# Fitting a nanobody to a DUF5615 surface

This site on a bacterial DUF5615 domain-containing protein mixes leucines and a valine with acidic and basic side chains. A binder has to cover the nonpolar surface without cutting the neighbouring charges off from water or a polar partner.

Target sequence: MRFLADMGISPYTVRFLREQGYDAVHLRELKGQLLTDASILELARTERRILLTHDLDFGELMAASGARLPTVIVFRLRNMRPENVNRYLMGIIDRFGDQLRAGAMVSVTEAQVRIRSLPLSS

Starting nanobody: QVQLQESGGGLVQPGGSLRLSCAASGFTSDLFLISWVRQAPGEGREWVSYILSFGGVTDYADSVKGRFTIARDNVKNTLYLLMDSLKSDDTAVYYCARLTLSSVVRRTPDSADVWGQGTQVTVSS

Structure prediction before any mutation:
Amino acid sequence: MRFLADMGISPYTVRFLREQGYDAVHLRELKGQLLTDASILELARTERRILLTHDLDFGELMAASGARLPTVIVFRLRNMRPENVNRYLMGIIDRFGDQLRAGAMVSVTEAQVRIRSLPLSS
Amino acid sequence: QVQLQESGGGLVQPGGSLRLSCAASGFTSDLFLISWVRQAPGEGREWVSYILSFGGVTDYADSVKGRFTIARDNVKNTLYLLMDSLKSDDTAVYYCARLTLSSVVRRTPDSADVWGQGTQVTVSS
Repeated sequence: MRFLADMGISPYTVRFLREQGYDAVHLRELKGQLLTDASILELARTERRILLTHDLDFGELMAASGARLPTVIVFRLRNMRPENVNRYLMGIIDRFGDQLRAGAMVSVTEAQVRIRSLPLSS
Repeated sequence: QVQLQESGGGLVQPGGSLRLSCAASGFTSDLFLISWVRQAPGEGREWVSYILSFGGVTDYADSVKGRFTIARDNVKNTLYLLMDSLKSDDTAVYYCARLTLSSVVRRTPDSADVWGQGTQVTVSS
């Protein structure tokens, strides 16, 4: 399972994922800070990476495009410190690994984890 | 199958210029992460440059910064390496390759799913 984190996710979360044995890359490491959201999605799709983000706009882009990949996890936690993000992320990986591999849109708050299979609404 | 083919190598004097081409075929989407990698005689492979096709993001090894320019023609599906101010240390076989994102980030060309056959560049007086 492979990951791409955008600028809304701490580089510390990427380091944590690497320590857990996952292939994870932060967008900053590619000098990709100015890439558009559409380009970030295409990079994640072609690299077969799960996109980790704080940006709700990715949900709208996935719905509009009708795309089946990449899986996107949007963190909307009140506490976005890396330790807290990492906790929720590991729980999602453990519970929903098959859905994540198949293509899903995941929204995460302290109150709930919402998972929708891609493509979103026709 | 995805295939990469390099061309444009040759013999050039120090201070000279060359343009390498990498023709890509069999790809089903835009090329995001095609890189130039070189290998001097008796040395390991050295990452030279990459381009991300959407946004024009480029990066270069310190040894070639300011002298080499990477470019992509999406219509022809071709990657170019424009080499100026060539030095004897630039003598190598130059490959284009599809490196993994992790290999590009680490600047170590240790993992690729597609390699070209290479084109020889020789800088000699």

All structures and binding effects here are computed, not measured. Each step modifies the best design so far and is compared with it. Numbering runs sequentially along each chain rather than following an antibody scheme.

## 1. Val57Ile and Ser102Asn

Val57 in the binder's CDR2 rests against target Lys31 and Leu35, while Ser102 in CDR3 hydrogen-bonds to target Asp23. Val57Ile with Ser102Asn: no real change in predicted binding.

Ile57 keeps both partners, and Asn102 touches Asp23 without the hydrogen bond. A close approach between binder Lys65 and target Lys31 also disappears, so small effects may cancel. The starting design stays.

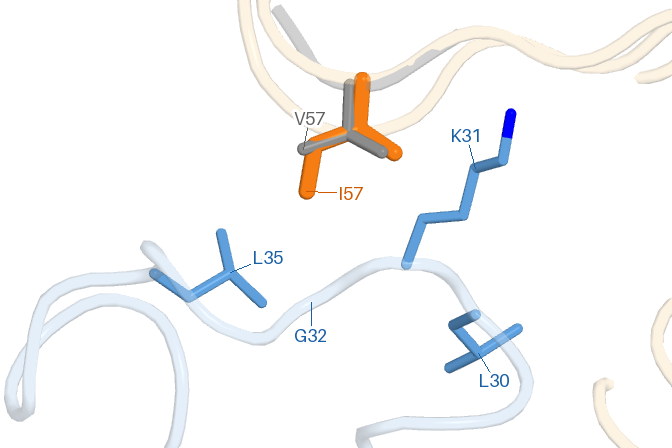
Val57Ile, with the old side chain gray, the new one orange, and target Leu30, Lys31, Gly32 and Leu35 blue. The close-ups each come from a single predicted structure, whose polar contacts are dashed; the text goes by what most predictions agree on, which may be fewer bonds.

## 2. Phe32Leu and Asp59Tyr

Phe32 in CDR1 lies against the target's helical Glu42 and Leu43, and Asp59 in CDR2 forms a salt bridge with target Lys31. In the model, Phe32Leu with Asp59Tyr appears to impair binding severely.

No reliable pose emerges, and the pair is dropped. Losing either the aromatic ring or the charge pairing could be responsible.

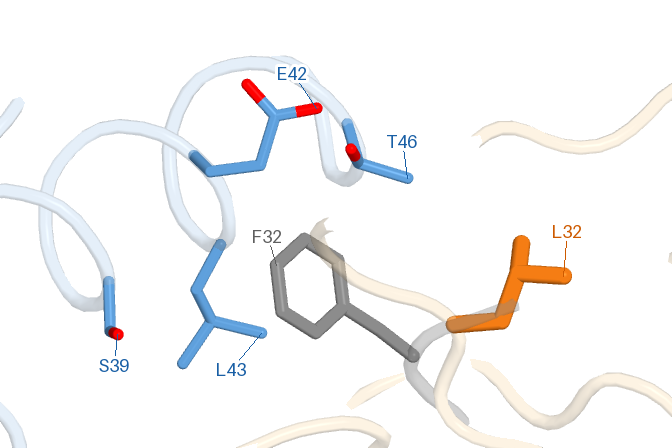
Phe32Leu beside target Ser39, Glu42, Leu43 and Thr46.

## 3. Ser111Asp

Ser111 in CDR3 has no consistent contact with the target. The short version for Ser111Asp: likely no change in computed binding.

Aspartate finds no steady partner either, which may be why its charge is tolerated. Binder Ser29 gains a hydrogen bond to target Arg45 and binder Leu33 meets target Glu47, without evident benefit. Serine stays.

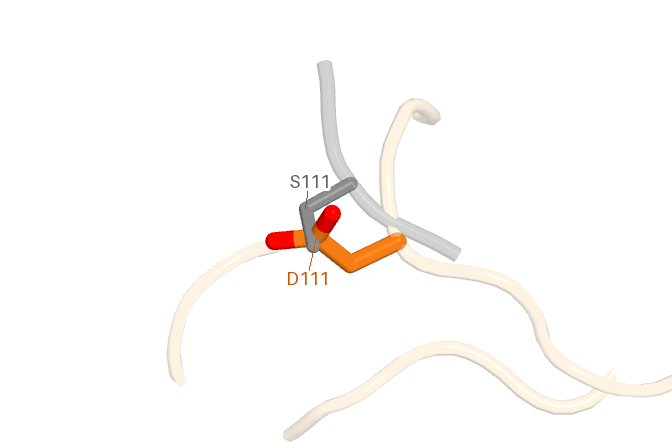
Ser111Asp, with no target residue near enough to draw.

## 4. Leu101Asn and Ser102His

Leu101 in CDR3 nestles among target Val25, Leu30, Leu43, Glu47 and Arg49, and its neighbour Ser102 bonds to target Asp23. Leu101Asn with Ser102His: a far worse predicted binder.

The variant cannot be placed with confidence and is set aside. A polar amide probably suits this partly nonpolar patch poorly, although the bulkier histidine may also contribute.

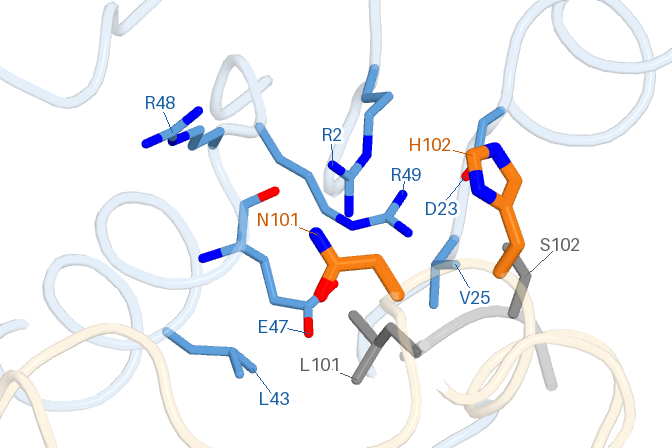
Leu101Asn and Ser102His laid onto the earlier pose, near target Asp23, Val25, Leu43, Glu47 and Arg49.

## 5. Val105Ala

Val105 in CDR3 touches the target's helical Glu29 and Leu30. Val105Ala appears to improve predicted binding greatly.

Ala105 sits against target Val25 and Glu29. Binder Val104 now reaches target Leu30, and binder Arg107 hydrogen-bonds to the backbone of target Glu29. Removing valine's branches plausibly lets the loop settle closer. This becomes the best design so far.

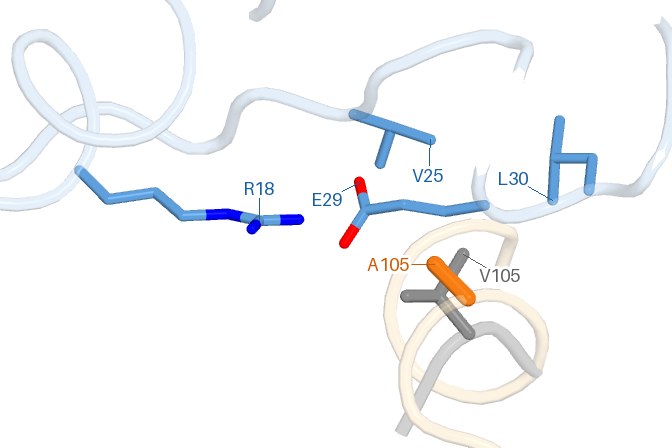
Val105Ala among target Arg18, Val25, Glu29 and Leu30.

## 6. Ala105Gly

Binder Ala105 contacts target Val25 and Glu29. The short version for Ala105Gly: likely much worse binding, as modelled.

There is no dependable pose to inspect. Glycine removes the methyl group and frees the backbone, so it may cost both packing and loop order. Alanine stays.

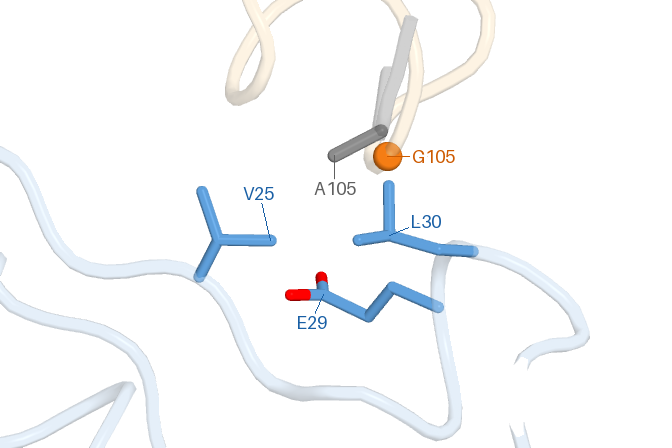
Ala105Gly beside target Val25, Glu29 and Leu30.

## 7. Leu101Asp and Arg107Lys

Binder Leu101 touches target Val25, Leu30, Glu47 and Arg49, while binder Arg107 bonds to the backbone of target Glu29. Leu101Asp with Arg107Lys: a much worse binder by prediction.

The bound arrangement is uncertain, and neither replacement is kept. Burying a carboxylate near Glu47 is probably costly, and lysine may not reproduce arginine's bonding geometry, but this step cannot separate the two.

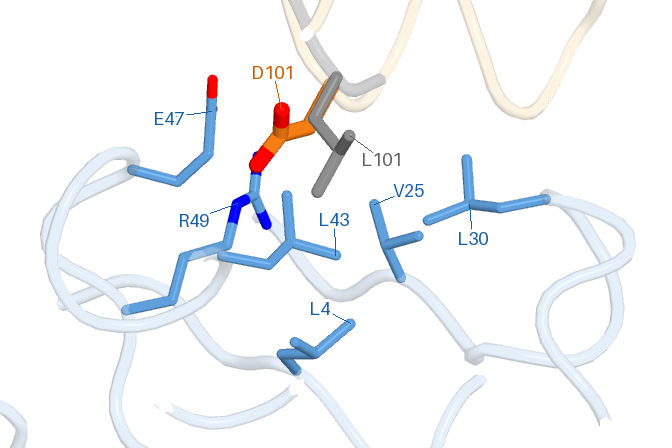
Leu101Asp laid onto the earlier pose, among target Val25, Leu30, Leu43, Glu47 and Arg49.

## 8. Gly55Ser and Thr100Ile

Gly55 in CDR2 only grazes target Leu35, and Thr100 in CDR3 has no steady target partner. Gly55Ser with Thr100Ile appears to improve computed binding.

Ser55 remains marginal, while Ile100 leans on target Glu47. Binder Leu52 picks up target Leu35, and binder Leu101 loses target Val25 and Leu30. Isoleucine may help by covering the hydrocarbon part of Glu47, though neither replacement is tested alone. Both carry forward.

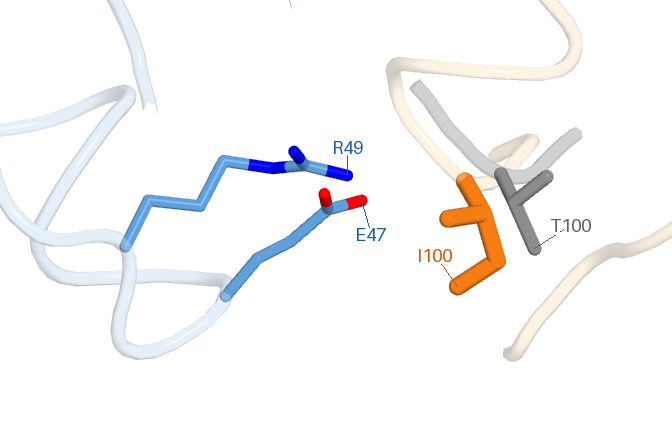
Thr100Ile beside target Glu47 and Arg49.

## 9. Ala105Tyr

Binder Ala105 presents its methyl group to target Val25 and Glu29. The short version for Ala105Tyr: far worse binding is expected.

No convincing complex results, probably because the ring needs more room than is available. Alanine stays, having outranked glycine, valine and tyrosine, which suggests a space about one methyl group in size.

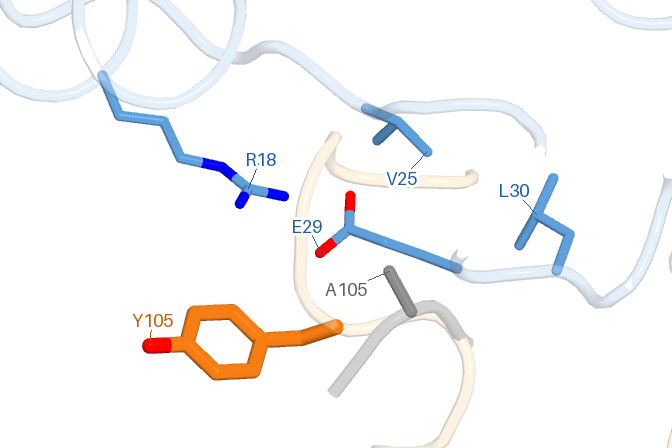
Ala105Tyr laid onto the earlier pose, near target Arg18, Val25, Glu29 and Leu30.

## 10. Leu52Ile

Leu52 in CDR2 rests on Leu35 in a target loop. Leu52Ile: a worse binder in the model.

The pose shifts, putting Ile52 on target Leu30 and binder Phe54 on target Leu30, Leu35 and Leu43. Binder Tyr50 loses its hydrogen bond to the Leu30 backbone, and binder Asp59 loses its packing and salt bridge with target Lys31. Branching nearer the backbone seems to trade polar anchors for less useful nonpolar contact. Leucine stays.

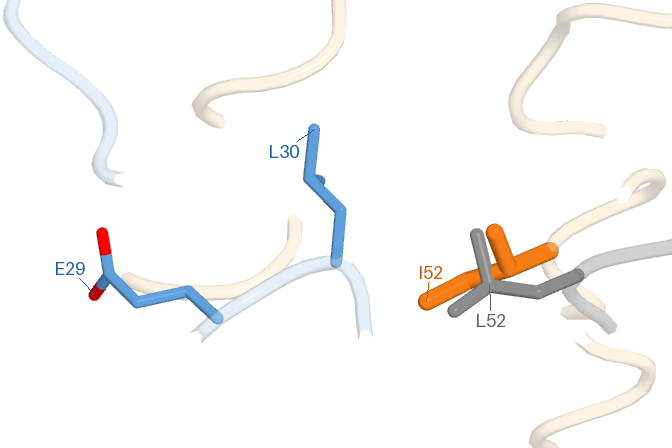
Leu52Ile near target Glu29 and Leu30, with the old binder laid onto the new pose.

## 11. Phe54Pro

Phe54 in CDR2 lies against the target's helical Ser39. Phe54Pro appears to improve modelled binding.

Proline only brushes Ser39, so the contacts do not explain the gain. Its ring may hold the CDR2 turn in a useful shape. Pro54 joins the best design so far.

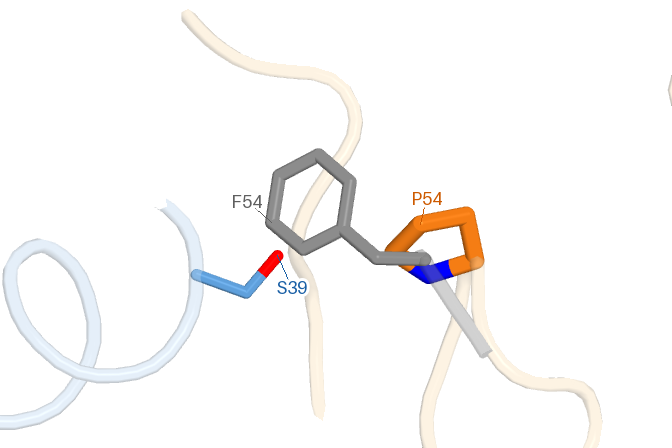
Phe54Pro beside target Ser39.

## 12. Val57Gln

Binder Val57 now touches only target Lys31. The short version for Val57Gln: likely no change in predicted binding.

Glutamine keeps that contact, and the backbone of binder Thr58 gains a hydrogen bond to the same lysine. Binder Ser55 meets target Leu34, and binder Leu101 regains target Leu30. The position may be exposed enough to accept a polar group, but valine stays.

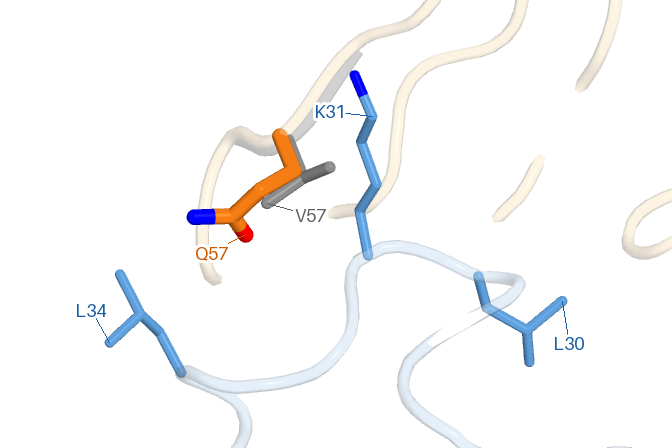
Val57Gln beside target Leu30, Lys31 and Leu34.

## 13. Arg107Tyr

Arg107 in CDR3 hydrogen-bonds to the backbone of target Glu29. Arg107Tyr: a far worse binder, as computed.

The variant has no trustworthy pose and is dropped. Tyrosine can donate a hydrogen bond, but its rigid ring probably cannot place the donor where flexible arginine does.

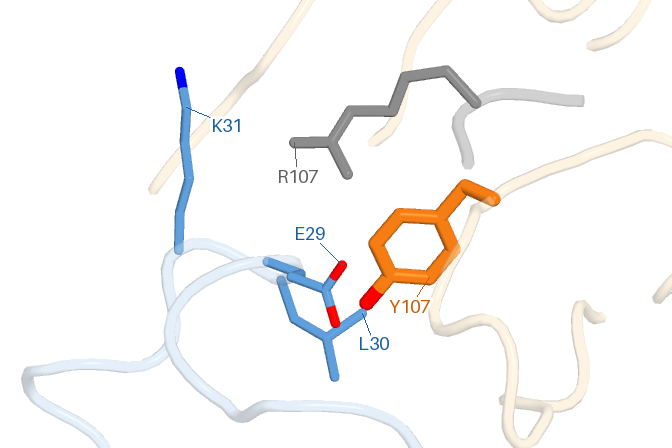
Arg107Tyr laid onto the earlier pose, near target Glu29, Leu30 and Lys31.

## 14. Arg107Leu

The residue replaced is again binder Arg107, with its bond to the backbone of target Glu29. Arg107Leu appears to impair predicted binding sharply.

Its placement on the target is unresolved. Leucine's side chain offers neither a donor nor a positive charge, and either could matter beside a glutamate. Arginine stays.

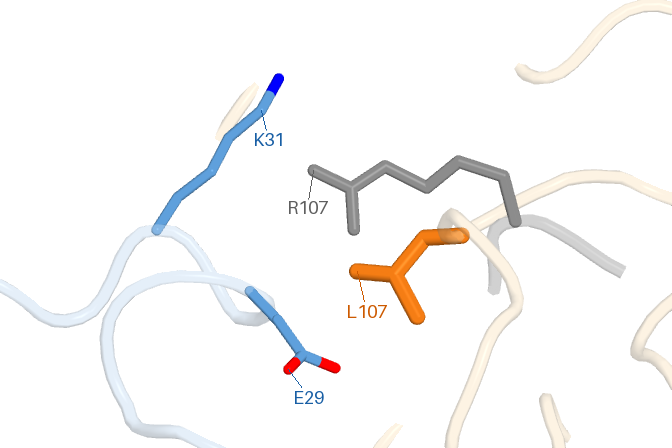
Arg107Leu beside target Glu29 and Lys31.

## 15. Tyr50Arg

Tyr50 in CDR2 hydrogen-bonds to the backbone of target Leu30. The short version for Tyr50Arg: likely much worse binding in the model.

Arginine keeps that bond, but binder Ile100 leaves target Glu47 and binder Arg107 loses its bond to target Glu29. Extra positive charge near target Lys31, or the missing ring, may unsettle CDR3. Tyrosine stays.

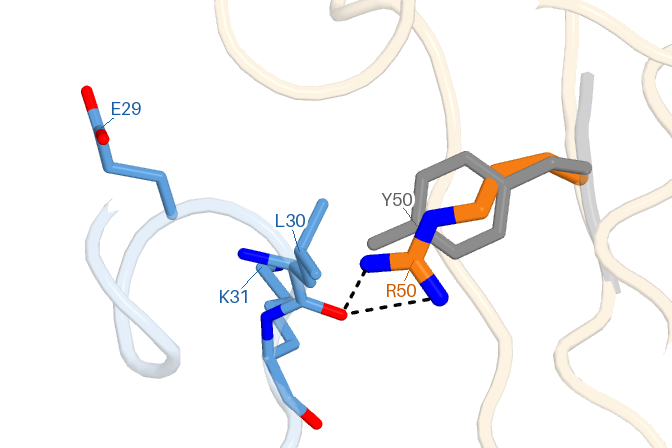
Tyr50Arg beside target Glu29, Leu30 and Lys31.

## 16. Val57Ile

Binder Val57 rests against target Lys31. Val57Ile, this time alone, appears to have essentially no effect on computed binding.

Isoleucine adds contact with target Leu35. Binder Ser29 and the Thr58 backbone hydrogen-bond to target Glu42 and Lys31 respectively, and binder Leu52 reaches target Leu43, while binder Ile100 loses target Glu47. The gains and the loss may balance. Valine stays.

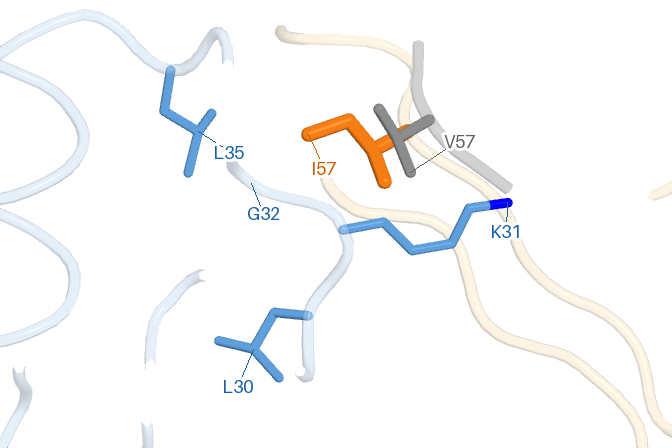
Val57Ile among target Leu30, Lys31, Gly32 and Leu35.

## 17. Val104Met

Val104 in CDR3 sits against target Leu30. The short version for Val104Met: far weaker binding is predicted.

No reliable pose is found. The longer, more flexible methionine may crowd a space that compact valine fits, and it is not kept.

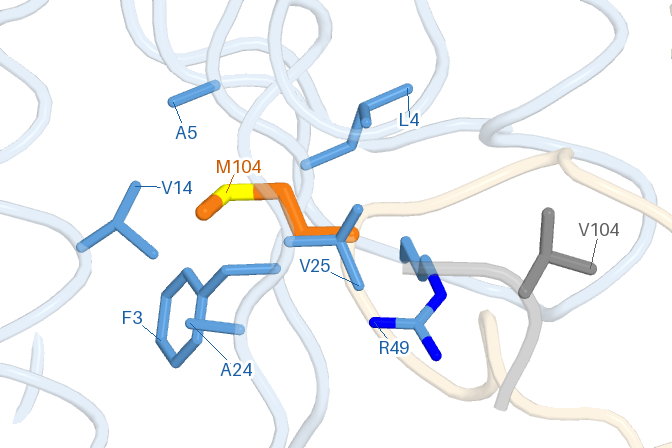
Val104Met laid onto the earlier pose, near target Phe3, Leu4, Ala24, Val25 and Arg49.

## The design and its site

The best design overall carries Phe54Pro, Gly55Ser, Thr100Ile and Val105Ala. It is predicted to bind far better than the start, with a confidently modelled interface.

Final sequence: QVQLQESGGGLVQPGGSLRLSCAASGFTSDLFLISWVRQAPGEGREWVSYILSPSGVTDYADSVKGRFTIARDNVKNTLYLLMDSLKSDDTAVYYCARLILSSVARRTPDSADVWGQGTQVTVSS

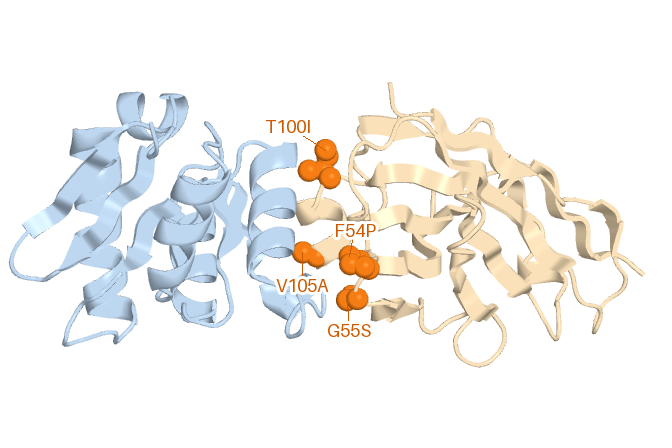
The whole final complex, with the target pale blue, the binder pale orange and side chains that differ from the start as orange spheres.

The predictions favor a closely fitting, nonpolar CDR3 core. Binder Leu101 lies against target Leu43, Glu47 and Arg49, with a backbone hydrogen bond to Glu47, which binder Ile100 also touches. Compact Val104 covers target Leu30, and small Ala105 fits against target Val25 and Glu29.

Around that core they favor well-placed polar partners: binder Ser102 for target Asp23, binder Asp59 for target Lys31, and binder Arg107 and Tyr50 for the backbones of target Glu29 and Leu30. Binder Leu52 covers target Leu35, and binder Leu31 now covers target Glu42 and Leu43. Proline is preferred to phenylalanine at binder position 54, while position 57 accepts valine, isoleucine or glutamine.

In the binder, the predictions argue against growing or shrinking Ala105, lengthening Val104, moving the branch of Leu52, placing arginine at position 50 or giving up Arg107. Polar residues at 101 and the loss of Phe32 or Asp59 also look risky, though that evidence comes only from paired replacements.